The target is tRNA pseudouridine synthase B from the Patescibacteria group.

Target sequence: MNKTTLLIDKSTGITSFDVIRKLRKKLGIRKMGHAGTLDPLASGLMIIGVNEGTKKLTEYIGMSKVYRAEVQFGIRTDTGDITGKTIEEQECTSSDIVANYKDVLNGLVGKVLLKVPAYSAIKQKGEALYKKARRGEVVNTPTREMEIFWIENAKLSDQNSTDNCPSVAFDIKVSSGSYIRSIAEEIGNRLGIPATLSSLRRTSIGEFQISDVDMVI

Starting minibinder: DFERRVRRFRRKFRDPKVQEYLDELQRLYRRGATADAFEMLLYRYADFLSDEALEDNQQFLDNFLIKMM

In silico complex, binder last:
């Protein structure tokens, strides 16, 4: 069988196109692309189309995704994730989070209307939108409907110390075009605390699983 | 600046198919399209782009789209 599709486990700290550049060098093939961007913060499953396989990428981009996410409570950042500049900070009452986080996660399952993160929505004359976000100014971005099919395996971080806000890790399945950054902030909003995405790993695209990857890059 | 970089590409790559691709790229930008739309557009035109044009546009999109998830 001619192999025109590669499954890659992307490491953190590199871009999606860094994966493509490394594959081009390793395989000596120039015509390739990926199905769905993962930022440097994120790791996990990428589907790579090679030669004729690039024509199938549209199909993969439209598929549902599963992620393992971690959300840090107590801060909000300009990028919507932990790598950004802090723009809001709040001391946490850990007992409220411990008591309520599971109900908040369960309440998110279904269709939700959420604002697109400022960095990901800067696609028009307003390049200034992300600059405004970096200065901590209020930025209005469009809303998008996202569907959360399920959230499972939630685990709150160790609560032996009351000095730091906890984090929560969970598995989540979403429709294509969902922004986990927006979901992370909404978890915080529903708990009454700022929150930001601190870790992200894509484990599935449609029926493709991270366990089936051809290589790690 | 997105528009300035598109103007640079138009001057560098004169092939009519590259110009058509860049027209569509600007339409996506002006309406605030998502990263998936930009990626799909590039791959729809991949067979018509030279290796240099493909590489340059992938690098540009990489820098432009880096903050999407």

Every structure and effect described here is a computed prediction, and none comes from a binding experiment.

## Variant 1

Changing the binder's Ala46 to Gly and Asp62 to His brings a large predicted loss. The model cannot place the variant reliably, and the starting design remains the current lead. In helix 4, Asp62 hydrogen-bonds to target Thr15 and forms a salt bridge with target Arg21. Histidine lacks its negative charge, while glycine may loosen helix 3, so either could be responsible.

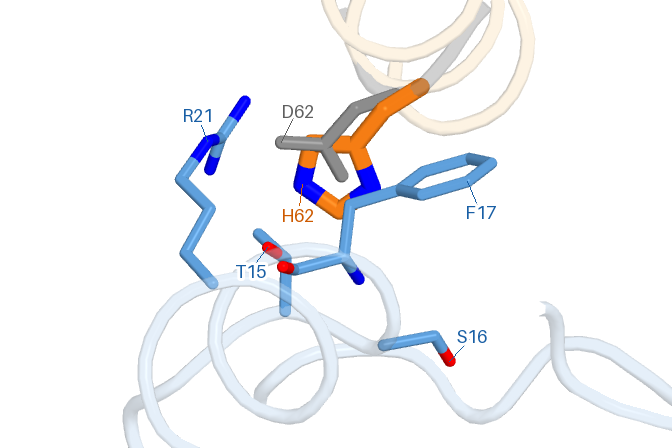
Asp62 to His, overlaid on the earlier pose near target Thr15, Phe17 and Arg21, with the old side chain gray, the new one orange and target residues blue. Here and below, any dashes link polar atoms that lie close in one sampled model; the text counts only contacts that most of the models share.

## Variant 2

With Tyr43 to Ser and Gln59 to Met, the binder is less likely to bind, by the model, and its position becomes uncertain. Tyr43 reaches from helix 3 to target Gly33 and Leu57 and hydrogen-bonds to the backbone of target His34. Serine is probably too short to replace it, though the two effects are not separated.

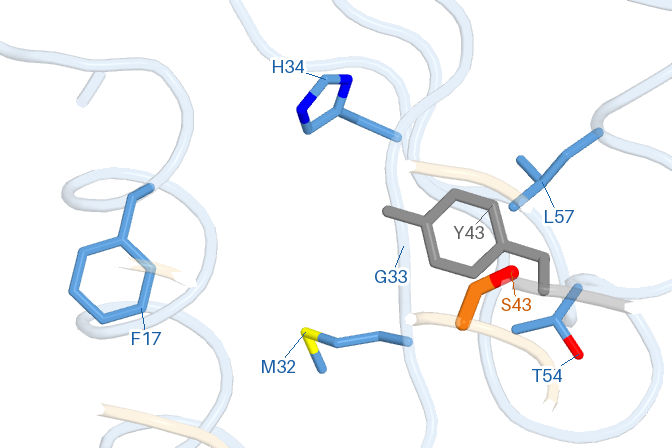
Tyr43 to Ser beside target Gly33, His34 and Leu57.

## Variant 3

Gln59 to Leu gives a predicted gain and becomes the current lead. The glutamine in helix 4 only grazes target Arg21, whereas leucine rests against target Phe17. Covering that aromatic ring with a nonpolar side chain plausibly outweighs the salt bridge lost between binder Asp51 and target Arg30.

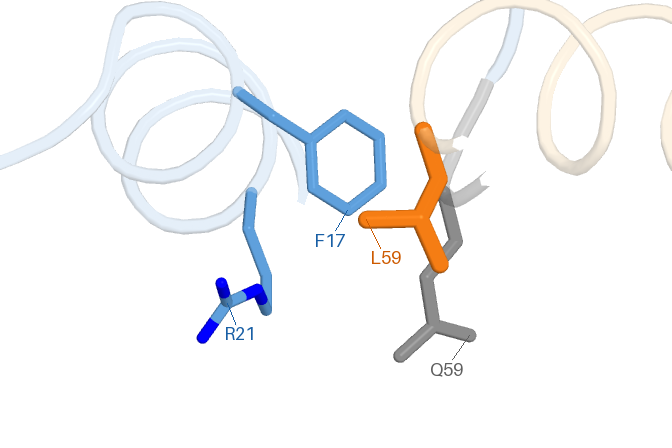
Gln59 to Leu with target Phe17 and Arg21.

## Variant 4

Met40 to Arg with Ala46 to Asn produces a large predicted loss. In helix 3, arginine keeps methionine's contacts with target Thr58 and Ile61, and asparagine adds a hydrogen bond to target Thr54. These contacts do not explain the drop, although a charge beside nonpolar Ile61 may be costly.

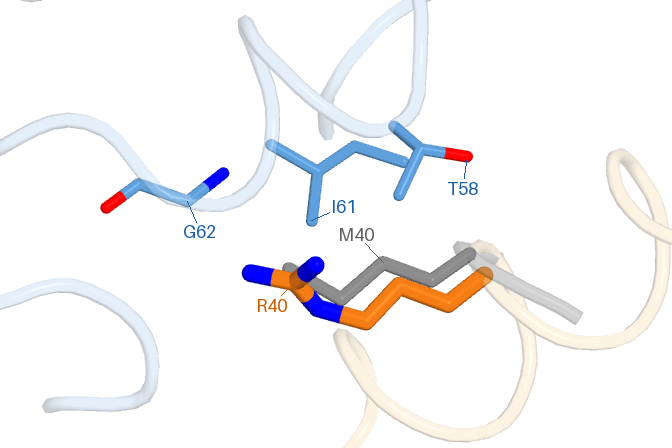
Met40 to Arg near target Thr58 and Ile61.

## Variant 5

Pairing Met40 to Arg with Asp51 to Phe leads to a predicted loss. The binder shifts, and Arg40 touches target Thr58 but not Ile61. In helix 4, Phe51 lies against target Arg24 and Arg30, where aspartate reaches only Arg30. Weaker coverage of Ile61 may outweigh that addition.

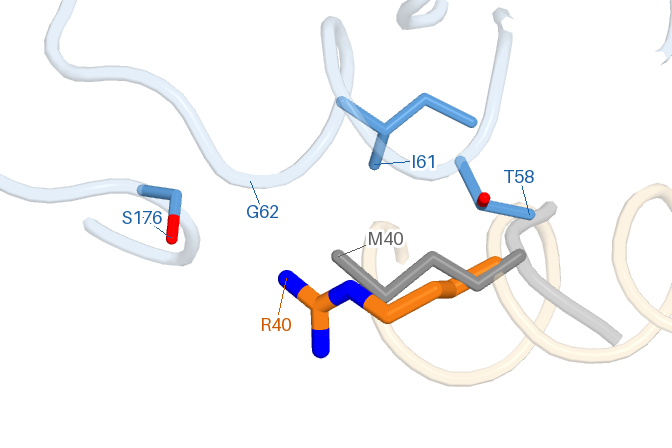
Met40 to Arg with target Thr58, Ile61 and Ser176.

## Variant 6

Thr34 to Arg makes the binder much less likely to bind, by the model, which finds no dependable placement for it. This loop threonine sits against target Arg144 and Tyr179. A long, positive side chain may be hard to accommodate there while the loop keeps this arrangement.

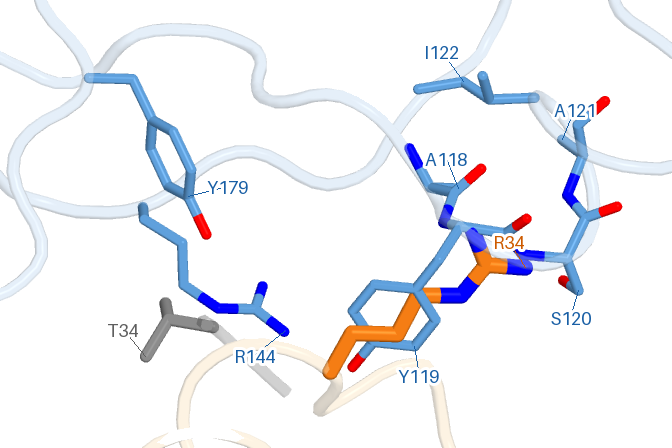
Thr34 to Arg, overlaid on the earlier pose near target Arg144 and Tyr179.

## Variant 7

For Ala46 to Leu, the result is a large predicted loss, with no trustworthy docking arrangement. Alanine only brushes target Lys31 and Thr54. Leucine's shape may fit that gap poorly, but there are no new contacts to check this against.

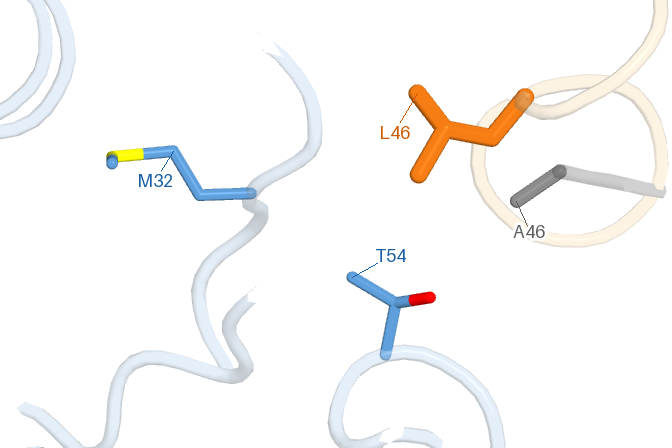
Ala46 to Leu beside target Met32 and Thr54.

## Variant 8

Met40 to Arg, Asp51 to Phe and Lys67 to Gln together cause a large predicted loss and leave the binding position unresolved. Only Gln67 distinguishes this from variant 5, so it seems to hurt in this setting. Lys67 has no steady target contact in the current lead, so the reason is unclear.

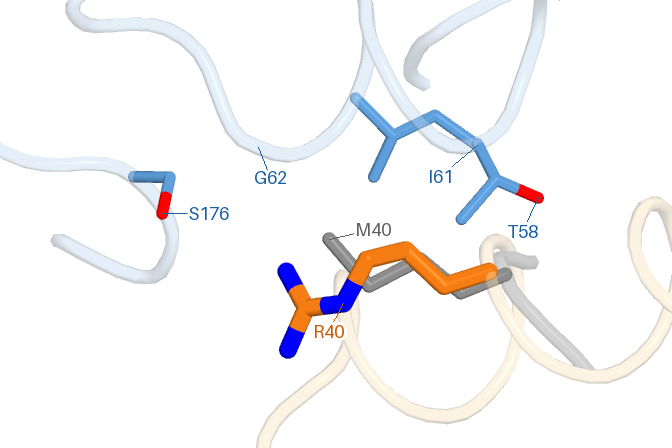
Met40 to Arg alongside target Thr58, Ile61 and Gly62.

## Variant 9

Combining Thr34 to Arg, Ala37 to Glu and Asp51 to Phe yields a predicted gain, and all three enter the current lead. Arg34 lies against target Gly177, away from threonine's partners, and binder Asp36 gains a hydrogen bond to target Ser176. Phe51 spans target Arg24 and Arg30, whose flat charged groups can suit an aromatic ring.

Like the alanine it replaces, Glu37 makes no lasting target contact. Since Arg34 alone fares badly, it appears to need one or both companions.

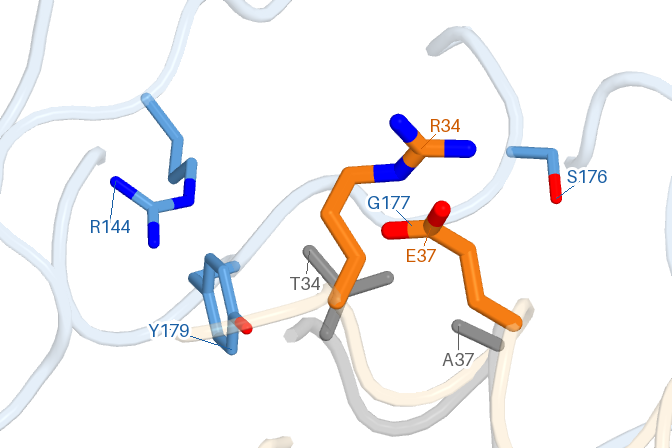
Thr34 to Arg and Ala37 to Glu near target Arg144, Ser176, Gly177 and Tyr179.

## Variant 10

Returning Arg34 to Thr incurs a large predicted loss. Threonine regains target Arg144 and Tyr179, but binder Asp36 loses target Ser176 and binder Glu39 loses target Ile61. With Glu37 and Phe51 present, arginine is therefore favored, perhaps because it helps position the start of helix 3.

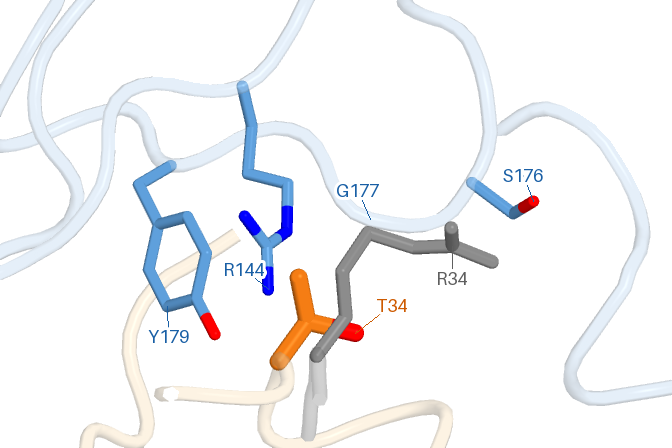
Arg34 to Thr among target Arg144, Gly177 and Tyr179.

## Variant 11

After Asp36 to Ala and Gln58 to His, the binder is far less likely to bind, by the model, and cannot be docked with confidence. Alanine cannot make Asp36's hydrogen bond to target Ser176. In helix 4, Gln58 touches target Phe17 and hydrogen-bonds to target Arg24 and the backbone of target Met32, a geometry histidine may miss. Either change could account for the result.

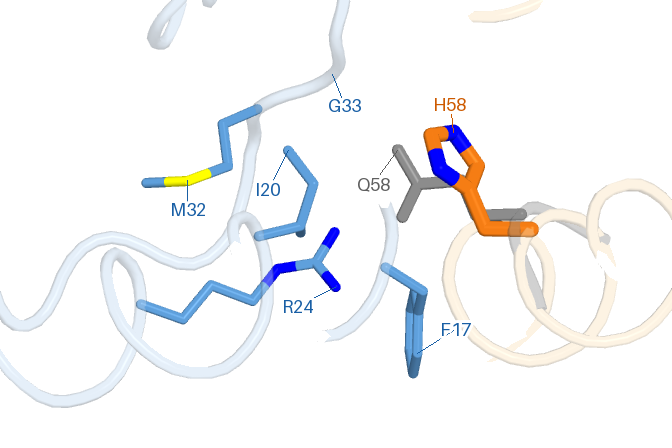
Gln58 to His, overlaid on the earlier pose near target Phe17, Arg24 and Met32.

## Variant 12

Glu39 to Ile results in a large predicted loss, with no settled binding mode. From helix 3, glutamate hydrogen-bonds to both the side chain and backbone of target Thr37 and touches target Gly36 and Ile61. Isoleucine's side chain cannot form those bonds, which is the likely cost.

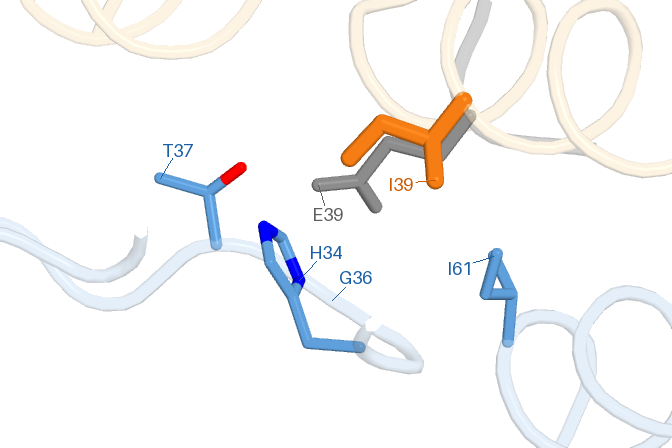
Glu39 to Ile beside target Gly36, Thr37 and Ile61.

## Variant 13

Lys67 to Gln earns a predicted gain and joins the current lead. Near the end of helix 4, lysine now rests against target Tyr119, while glutamine only skims it, so added contact is not the explanation. Removing a positive charge may help, but the opposite result in variant 8 suggests that any benefit depends on the rest of the binder.

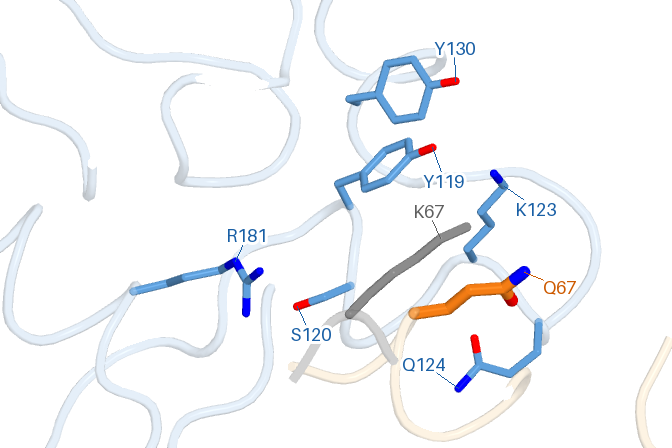
Lys67 to Gln near target Tyr119, Lys123 and Arg181.

## Variant 14

A substitution of Phe51 to Met carries a large predicted loss. Methionine keeps target Arg30 and reaches target Lys31, but gives up target Arg24, and binder Glu55 leaves target Phe17. A flexible chain seems a poor replacement for a flat ring against these arginines.

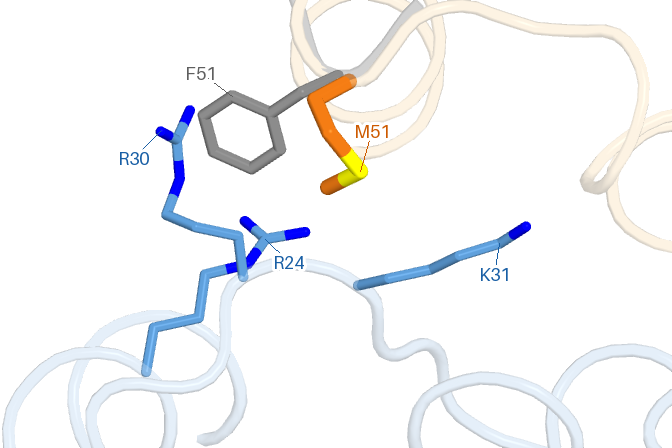
Phe51 to Met with target Arg24, Arg30 and Lys31.

## Variant 15

Asp36 to Ser, Leu65 to Thr and Met68 to Gln add up to a large predicted loss, and the model cannot settle on a complex. In the current lead, Asp36 bonds to target Ser176, Leu65 leans on target Thr37, and Met68 lightly touches target Ser120, Ala121 and Tyr179. Shorter or more polar replacements could weaken any of these contacts.

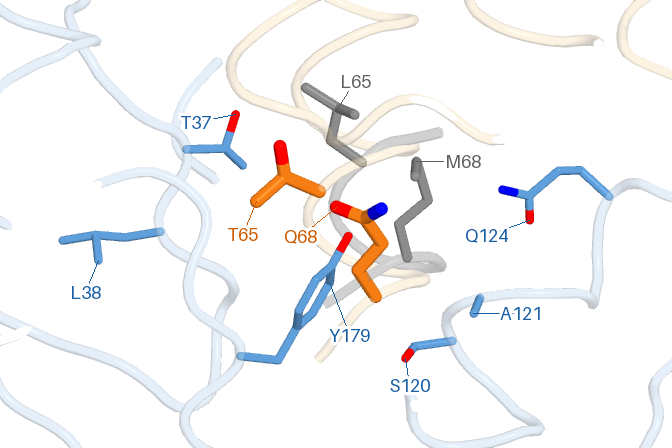
Met68 to Gln and Leu65 to Thr, overlaid on the earlier pose near target Thr37, Ser120 and Tyr179.

## Variant 16

With Ala46 to Ile and Ile66 to Gln, the binder is more likely to bind, by the model, and both are carried forward. Ile46 sits against target Lys31 and Thr54, where alanine only grazes Lys31. Gln66 keeps isoleucine's contact with target Asp39 and may be a better polar match for it.

Neither can take sole credit. Leucine's loss at position 46 in an earlier lead suggests that shape or context matters more than added bulk.

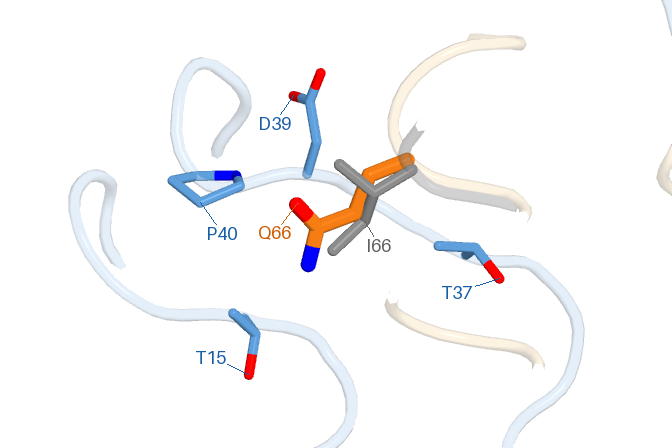
Ile66 to Gln near target Thr15, Asp39 and Pro40.

## Variant 17

Met40 to Glu, Phe51 to Gly and Gln58 to Glu come with a large predicted loss. Glu40 keeps target Ile61 but loses Thr58. Gly51 replaces the ring's contacts with a backbone hydrogen bond to target Arg30. Glu58 forms a salt bridge with target Arg24 but loses the bond to the target's Met32 backbone. The new polar contacts apparently fail to compensate.

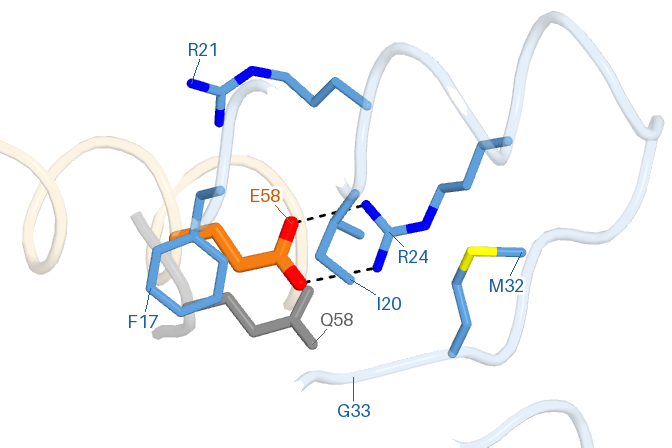
Gln58 to Glu with target Phe17, Arg24 and Met32.

## Variant 18

Gln58 to Arg leaves the binder much less likely to bind, by the model, with no reliable position on the target. Arginine is longer and would bring positive charge toward target Arg24. Glutamine probably suits this spot because its compact amide can accept a hydrogen bond from Arg24 while donating to the target's Met32 backbone.

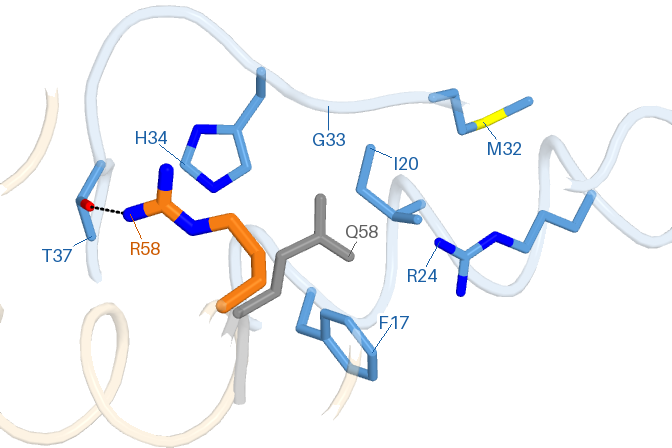
Gln58 to Arg near target Phe17, Arg24 and Met32.

## What the target wants

Variant 16 is the best design overall, with a confidently modelled interface and a large predicted gain over the start. It carries Thr34 to Arg, Ala37 to Glu, Ala46 to Ile, Asp51 to Phe, Gln59 to Leu, Ile66 to Gln and Lys67 to Gln.

Final minibinder: DFERRVRRFRRKFRDPKVQEYLDELQRLYRRGARADEFEMLLYRYIDFLSFEALEDNQLFLDNFLQQMM

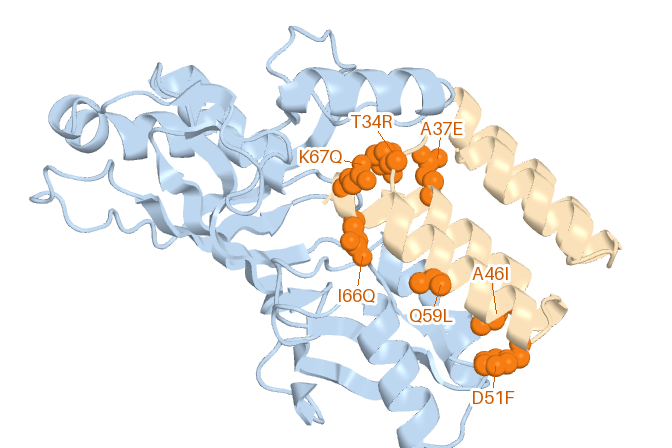
The final complex, with the target pale blue, the binder pale orange and side chains that differ from the start as orange spheres.

The predictions favor an interface carried mainly by binder helices 3 and 4. Single substitutions support Glu39 for hydrogen bonding to target Thr37, Gln58 for linking target Arg24 and Met32, aromatic Phe51 against target Arg24 and Arg30, and nonpolar Leu59 on target Phe17.

Evidence from combined substitutions is less direct. It favors keeping Met40 against target Thr58 and Ile61, Tyr43 against target Gly33 and Leu57, Asp36 beside target Ser176, and Asp62 near target Phe17. Ile46 and Gln66 are supported as a pair, while Arg34 and Gln67 help only in some backgrounds.

The model argues against a nonpolar residue at binder position 39, a charge at 58 or probably 40, leucine at 46, and giving up the ring at 51.